# Designing a nanobody against a DUF2513 domain-containing protein

One aspartate stood out in the site on this target, a DUF2513 domain-containing protein from Gammaproteobacteria. It lay on a strand, where side chains from the starting nanobody's framework, CDR2 and CDR3 converged on it. None of these nanobodies was made or assayed, so every structure and outcome here was computed.

Target sequence, possibly one domain of the protein: MKEYESVEKILHDFSQLEKNNIFPFLREEFGTINTAYLLYQAIDQGVDIYAYLVNGKSIIEFDVSNTDNSISKNEIITVEEYAKTIQGKGKAKLVARNNLNALLKKAITQ

Starting nanobody: QVQLVESGGGLVQAEGSLRLSCLVSGDIISLGILGWYRQAPGKQREFVARISSGGTTKYADSVRGRFTISKDNSKKTLYLQMGSLQPEDTAVYYCRLLGAFDYWGQGTQVTVSS

Structure prediction before any mutation:
């Protein structure tokens, strides 16, 4: 019983974080948002780090504070710049390319 | 295979300086977020400094103003310049690549004598 509520609360809290914090921040940075897909998330001490593919063209990385959900921008790069860094051999690069390609396909067909 | 290899640790007197290096194999240094962490005996590993793929830096309050994180993508190396060292900085220092990936080095010992 309590575990079901905890899992449901976790999913709800992330949805609220996107709605109340992340998407408003993305709109400030890009204006019109046609698509925004999570590219990766990393956990660090005191923050979670997010990267989003925005409008199929830009990748923005930013920190979200675990204390107050405030957002600190790290950088914006183009999809082309990111794609260049993940070319070549290796399982990690292959996984990254497959993930990016899947999100780009979603951005085109939405 | 991706490996992170730290070097440059050692014994230094208080107020001294050291420069740590972390060699990142696998040709992935440019795509990740890189960081330094440390673990003193009997304590949990703690964040020291982080540099994003685009060069944005962040520091723990305890090292701000004394330590500088930097990287050289062409040399595939992450650096930590440590100045004004104190005995409380004694720890094993680890480099980390995080973001789409999460890799740790094996650590290098820094010992600061009083």
């Amino acid at each position: 019983m309590k575990e079901y509520e905890s899992v449901e609360k976790i999913l709800h809290d992330f949805s609220q974080l996107e709605k109340n914090n992340i998407f408003p921040f993305l709109r400030e940075e890009f204006g019109t948002i046609n698509t925004a897909y999570l590219l990766y998330q990393a956990i660090d001490q005191g923050v979670d780090i997010y990267a989003y593919l925005v409008n199929g063209k830009s990748i923005i990385e930013f920190d979200v504070s675990n204390t107050d959900n405030s957002i600190s921008k790290n950088e914006i790069i183009t999809v082309e710049e990111y794609a260049k860094t993940i070319q070549g051999k290796g399982k990690a690069k292959l996984v990254a390319r497959n993930n990016l390609n899947a999100l780009l396909k979603k951005a085109i067909t939405q | 295979q991706v490996q992170l290899v730290e070097s440059g640790g050692g014994l230094v007197q208080a107020e001294g300086s050291l420069r740590l290096s972390c060699l990142v194999s696998g040709d992935i240094i440019s795509l990740g977020i890189l960081g330094w962490y440390r673990q003193a005996p009997g304590k949990q590993r703690e964040f020291v400094a982080r540099i994003s793929s685009g060069g944005t830096t962040k520091y723990a309050d305890s090292v701000r103003g004394r330590f500088t994180i930097s990287k050289d993508n062409s040399k595939k190396t992450l650096y930590l310049q440590m100045g004004s060292l104190q005995p409380e900085d004694t720890a094993v220092y680890y480099c980390r690549l995080l973001g789409a990936f999460d890799y740790w080095g094996q650590g290098t010992q820094v010992t600061v004598s009083s």

Residues are numbered sequentially along each chain, without an antibody numbering scheme. The aspartate was target D44, held by binder Y37, R50 and R96. Nearby, CDR2 lay against target strands carrying E61, D63, N74 and E75, while CDR1 and CDR3 reached helices carrying T85, A92 and K93. Each round mutated the parent, meaning the best design up to that point, and was compared with it.

## CDR1 and CDR3 near the helices

Round 1 combined D to I at position 27 with G to I at position 99, and the pair came out far behind in the prediction. Binder D27 had formed a salt bridge and a backbone hydrogen bond with target K93, while G99 had only grazed target Y40, Q41 and A42. The mutant could not be placed reliably on the target, so no new contacts could be read. Losing a charge pair and crowding a glycine site were both plausible causes, but this round could not separate them.

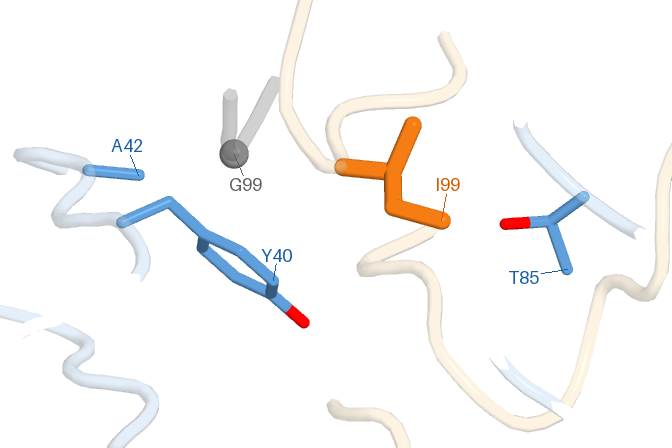
G to I at binder position 99 near target Y40, A42 and T85, with the old side chain gray, the new one orange and target residues blue. Throughout, dashed lines are the polar contacts of just the one model drawn; some don't hold up in repeat predictions, and the text doesn't count them.

## CDR2 and CDR1 along the strands and helices

Round 2 changed S to V at position 52 in CDR2, and the modelled interaction got much weaker. The serine had hydrogen-bonded to target E75. Valine instead rested against target E61, N74 and E75, and binder S30 gained contact with target T85. A branched, nonpolar group probably suited these polar neighbors poorly, since it could shield carboxylates from water without offering a hydrogen bond in return.

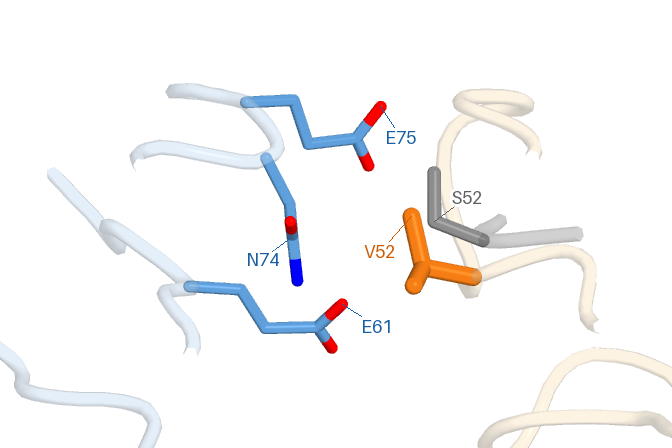
S to V at binder position 52, with target E61, N74 and E75.

With S to G at position 52, round 3 scored about level with the parent, which was retained. Glycine gave up the hydrogen bond and only skimmed target E61 and E75, and binder F47 lost its packing against target Q45. The serine's bond therefore seemed dispensable, suggesting that valine's problem had been mainly its bulk.

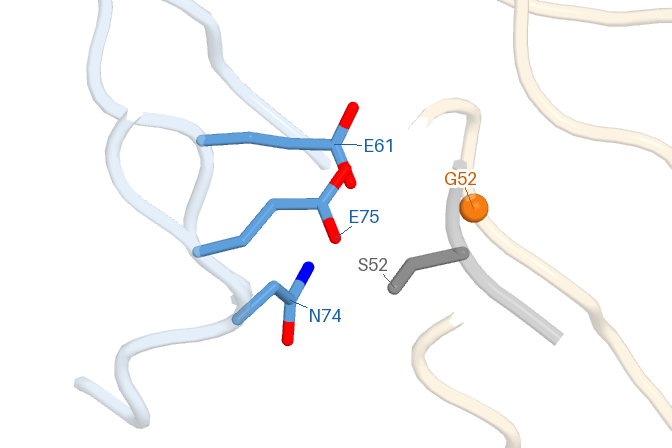
S to G at binder position 52, with target E61, N74 and E75.

Round 4 tried S to T at position 52 and scored below the parent. Threonine kept a hydroxyl, yet it leaned on target N74 and did not reproduce the bond to E75. Even an extra methyl group appeared to be awkward here.

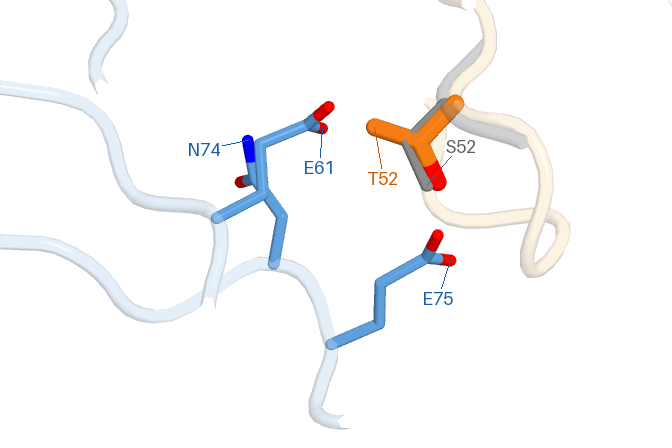
S to T at binder position 52, with target E61, N74 and E75.

In round 5, G to F at position 26 in CDR1 was predicted to bind more weakly. Glycine had been at the fringe of target K93, and the new ring found no lasting partner. Elsewhere, binder L31 gained contact with target A92, and T56 gained packing and a backbone hydrogen bond with target E75. However, binder S53 lost its bond to E75, and F47 and A100 lost their packing against target Q45 and Y40. These scattered changes suggested that the nanobody had shifted slightly, with no return from the ring itself.

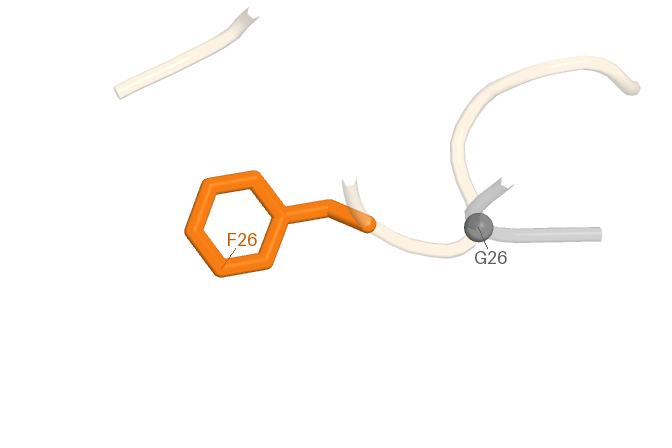
G to F at binder position 26, with no target residue close enough to be drawn.

Round 6 made the mutation S to L at position 52, which came out behind in the prediction. Leucine traded the serine's hydrogen bond for packing against target N74 and E75. Binder T56 also lost its bond to the backbone of N74, and F47 its packing against target Q45. Every side chain tried here that was larger than serine had done worse, which pointed to limited room.

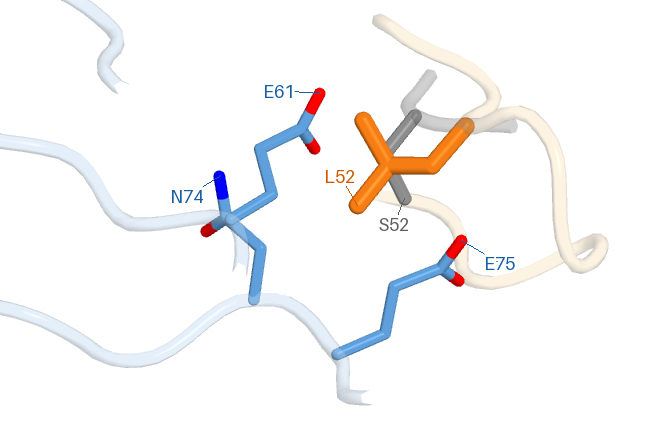
S to L at binder position 52, with target E61, N74 and E75.

Round 7 paired S to I at position 30 with F to Y at position 101, and the modelled interaction got weaker. Isoleucine stayed as marginal to target T85 as serine had been. In CDR3, tyrosine sat against target A92 just as phenylalanine had. The contacts did not explain the decline, and neither mutation could be singled out.

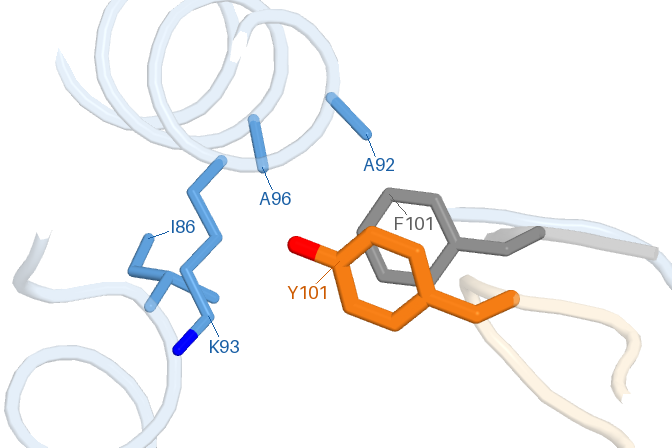
F to Y at binder position 101, with target I86, A92, K93 and A96.

Round 8, S to W at position 53 in CDR2, left the prediction essentially unchanged. The serine's hydrogen bond to target E75 gave way to ring packing against target I77, E81 and T85. This position evidently had room for a large group, but the added surface may only have offset the lost polar contact. The starting design remained the parent.

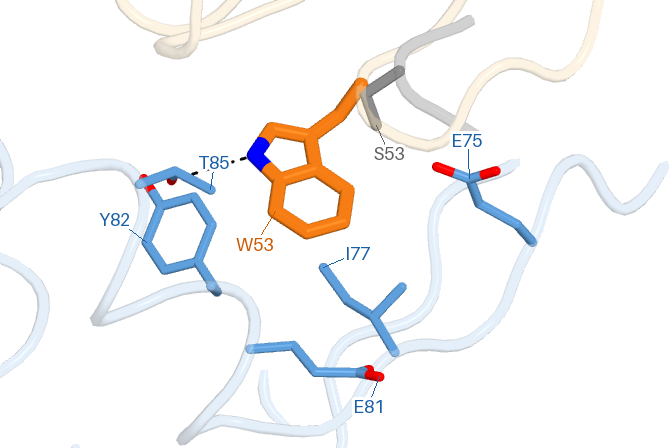
S to W at binder position 53, with target E75, I77, E81, Y82 and T85.

## CDR3 between strand and helices

Round 9 introduced A to W at position 100, and the design was predicted to bind more tightly. Alanine had reached only target Y40. Tryptophan lay against target L39 and Y40 on the strand and A96 and N99 on a helix, and it hydrogen-bonded to target Y82. Binder L31 also gained contact with target A92. The indole probably filled a largely nonpolar hollow that alanine had left open, with its NH able to serve as a hydrogen-bond donor. This design became the parent.

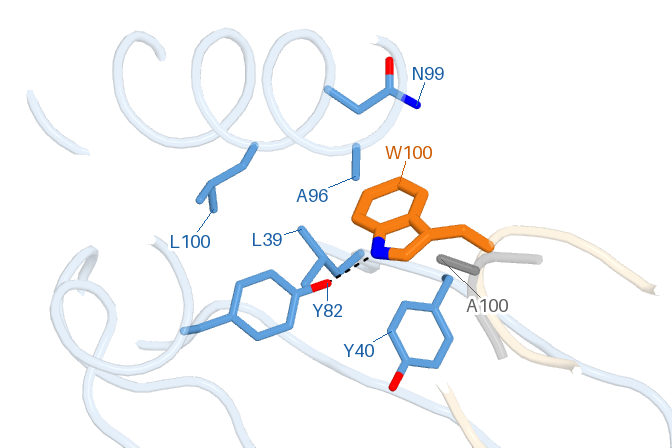
A to W at binder position 100, with target L39, Y40, Y82, A96, N99 and L100.

## Loop backbones in CDR1 and CDR2

Round 10 brought together I to L at position 28 and T to G at position 56, and it came out ahead in the prediction. Residue 28 remained at the margin of target A92. Binder T56 had packed against target N74 and bonded to its backbone, whereas G56 used its own backbone to bond to target E75. Binder S52 moved its hydrogen bond from target E75 to E61 while resting against E75, and S30 gained a bond to target K93. Glycine may have let CDR2 settle differently around E75, but neither mutation was tested alone. Both were carried forward.

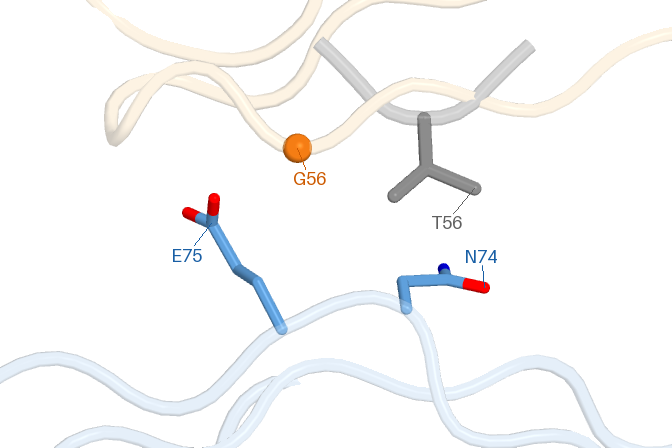
T to G at binder position 56, with target N74 and E75.

S to G at position 30, in round 11, scored above that new parent. The serine had packed against target T85 and hydrogen-bonded to its backbone and to target K93. Glycine bonded to T85 through its own backbone, and binder I29 gained a backbone bond to K93. Binder D27 lost its salt bridge to K93, while S53 moved its packing from target T85 to Y82. Removing the side chain may have let the CDR1 main chain fit the helices more closely. The glycine was kept in the parent.

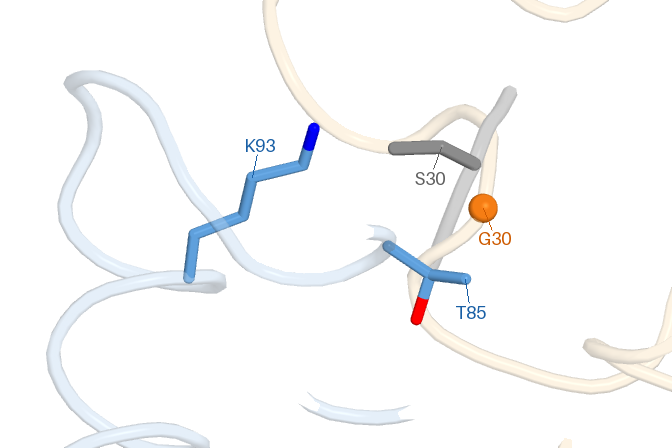
S to G at binder position 30, with target T85 and K93.

## The acidic patch on the strands

Round 12 changed R to G at position 50 in CDR2, and predicted binding became far weaker. The arginine had formed salt bridges with target D44 and D63 while lying against target I49. Glycine made no persistent contact. Binder K58 also lost its hydrogen bonds to target S72 and N74, and Y37 gained only some packing against target Q45. The deletion probably left the aspartates short of a countercharge and loosened the neighboring polar network.

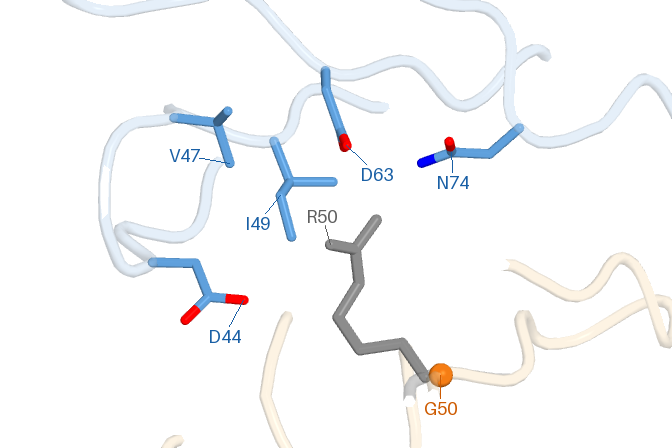
R to G at binder position 50, with target D44, V47, I49, D63 and N74.

Round 13 combined R to Y at position 50 with F to Y at position 101, and it too scored far below the parent. Binder Y50 packed against target I49 and N74 and hydrogen-bonded to D63 and N74, but the salt bridges were gone. Binder Y101 kept the phenylalanine's contact with target A92 and lost the one with V95. The blame could not be divided, although the outcome fitted round 12 in suggesting that position 50 needed positive charge as well as size.

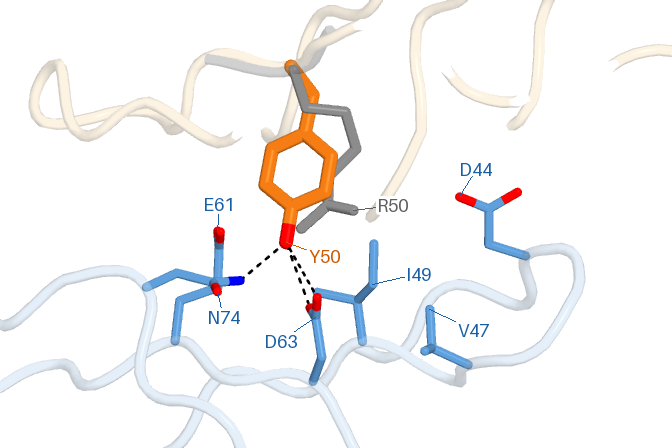
R to Y at binder position 50, with target D44, V47, I49, E61, D63 and N74.

## The edges of CDR1 and CDR3

In round 14, D to Y at position 27 made no appreciable difference to the prediction, and the parent stayed. Binder D27 by then only brushed target K89, G90 and K93. Tyrosine settled against K89 and G90 in the target loop, and binder S53 gained a backbone bond to target E75. Packing at this rim apparently added little.

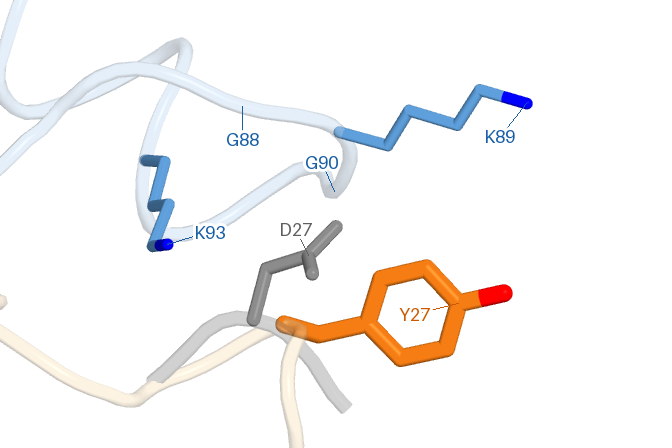
D to Y at binder position 27, with target G88, K89, G90 and K93.

Round 15 tried D to Q at position 27, which also scored on a par with the parent and was not kept. Glutamine made only glancing contact along target K89 to K93, and the backbone bond from binder S53 to target E75 appeared again. With the salt bridge already absent, the negative charge seemed unnecessary.

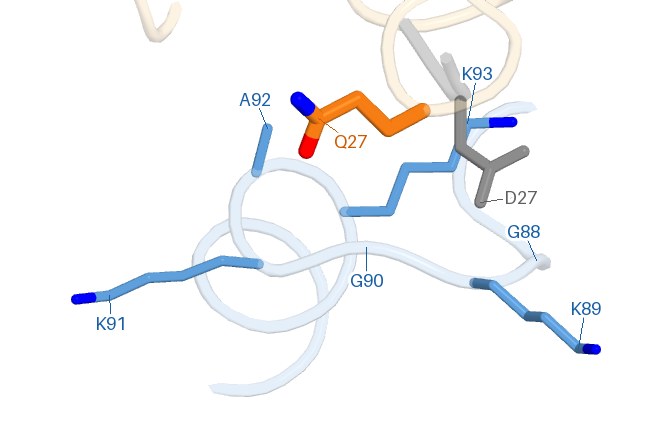
D to Q at binder position 27, with target G88, K89, G90, K91, A92 and K93.

Round 16 made G to I at position 99 on its own, and the modelled interaction got weaker. Where glycine had only skirted target Y40, Q41 and A42, isoleucine pressed against Y40. Its binder neighbor L98 moved from target A42 to D44. Binder D27 regained its salt bridge to target K93, but I29 lost its backbone bond to K93 and S53 its contact with target Y82. The added bulk probably displaced CDR3 and tilted the interface. That could also have contributed to round 1, although the parent had been different then.

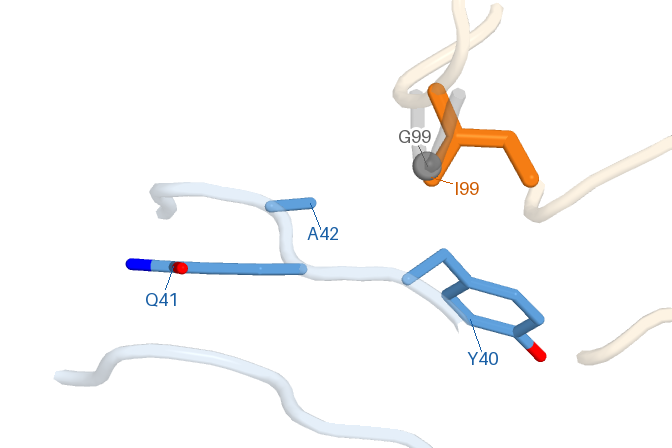
G to I at binder position 99, with target Y40, Q41 and A42.

## The whole interface

The best design came from round 11. It carried I to L at position 28, S to G at position 30, T to G at position 56 and A to W at position 100. It scored far above the starting nanobody, and its interface was predicted with confidence.

Final nanobody: QVQLVESGGGLVQAEGSLRLSCLVSGDLIGLGILGWYRQAPGKQREFVARISSGGGTKYADSVRGRFTISKDNSKKTLYLQMGSLQPEDTAVYYCRLLGWFDYWGQGTQVTVSS

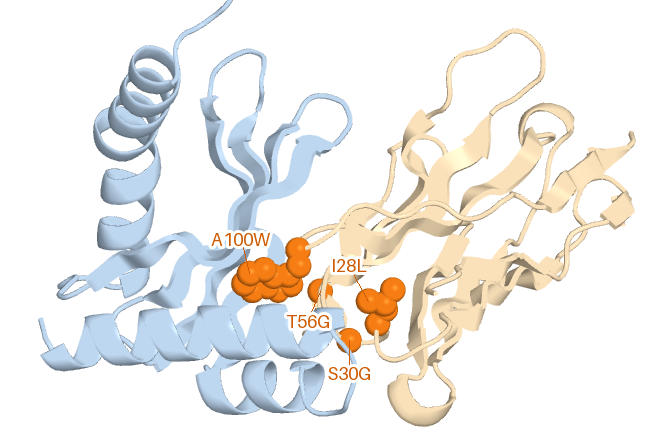
The final complex, with the target pale blue, the binder pale orange and the side chains that differ from the start as orange spheres.

The predictions favored positive charge over the target's acidic strands, above all binder R50 between target D44 and D63. Binder Y37 and R96 also held D44, and K58 paired with D63, although those positions were never varied. In CDR3, the models favored tryptophan at position 100, against target L39, Y40, A96 and N99 and bonded to Y82. Beside it, binder F101 covered target A92 and V95, and tyrosine there appeared only in pairs that scored lower.

Where the loops ran close to the target, the predictions favored small residues. These were glycine at binder positions 30 and 99, serine or glycine at 52, and, less certainly, glycine at 56 alongside L28. Backbone hydrogen bonds to target E75, T85 and K93 carried much of that contact. Binder positions 27 and 53 accepted large aromatics with no predicted gain. The models argued against removing R50, enlarging position 52, placing isoleucine at 99, or adding a ring at 26 where it had nothing to reach.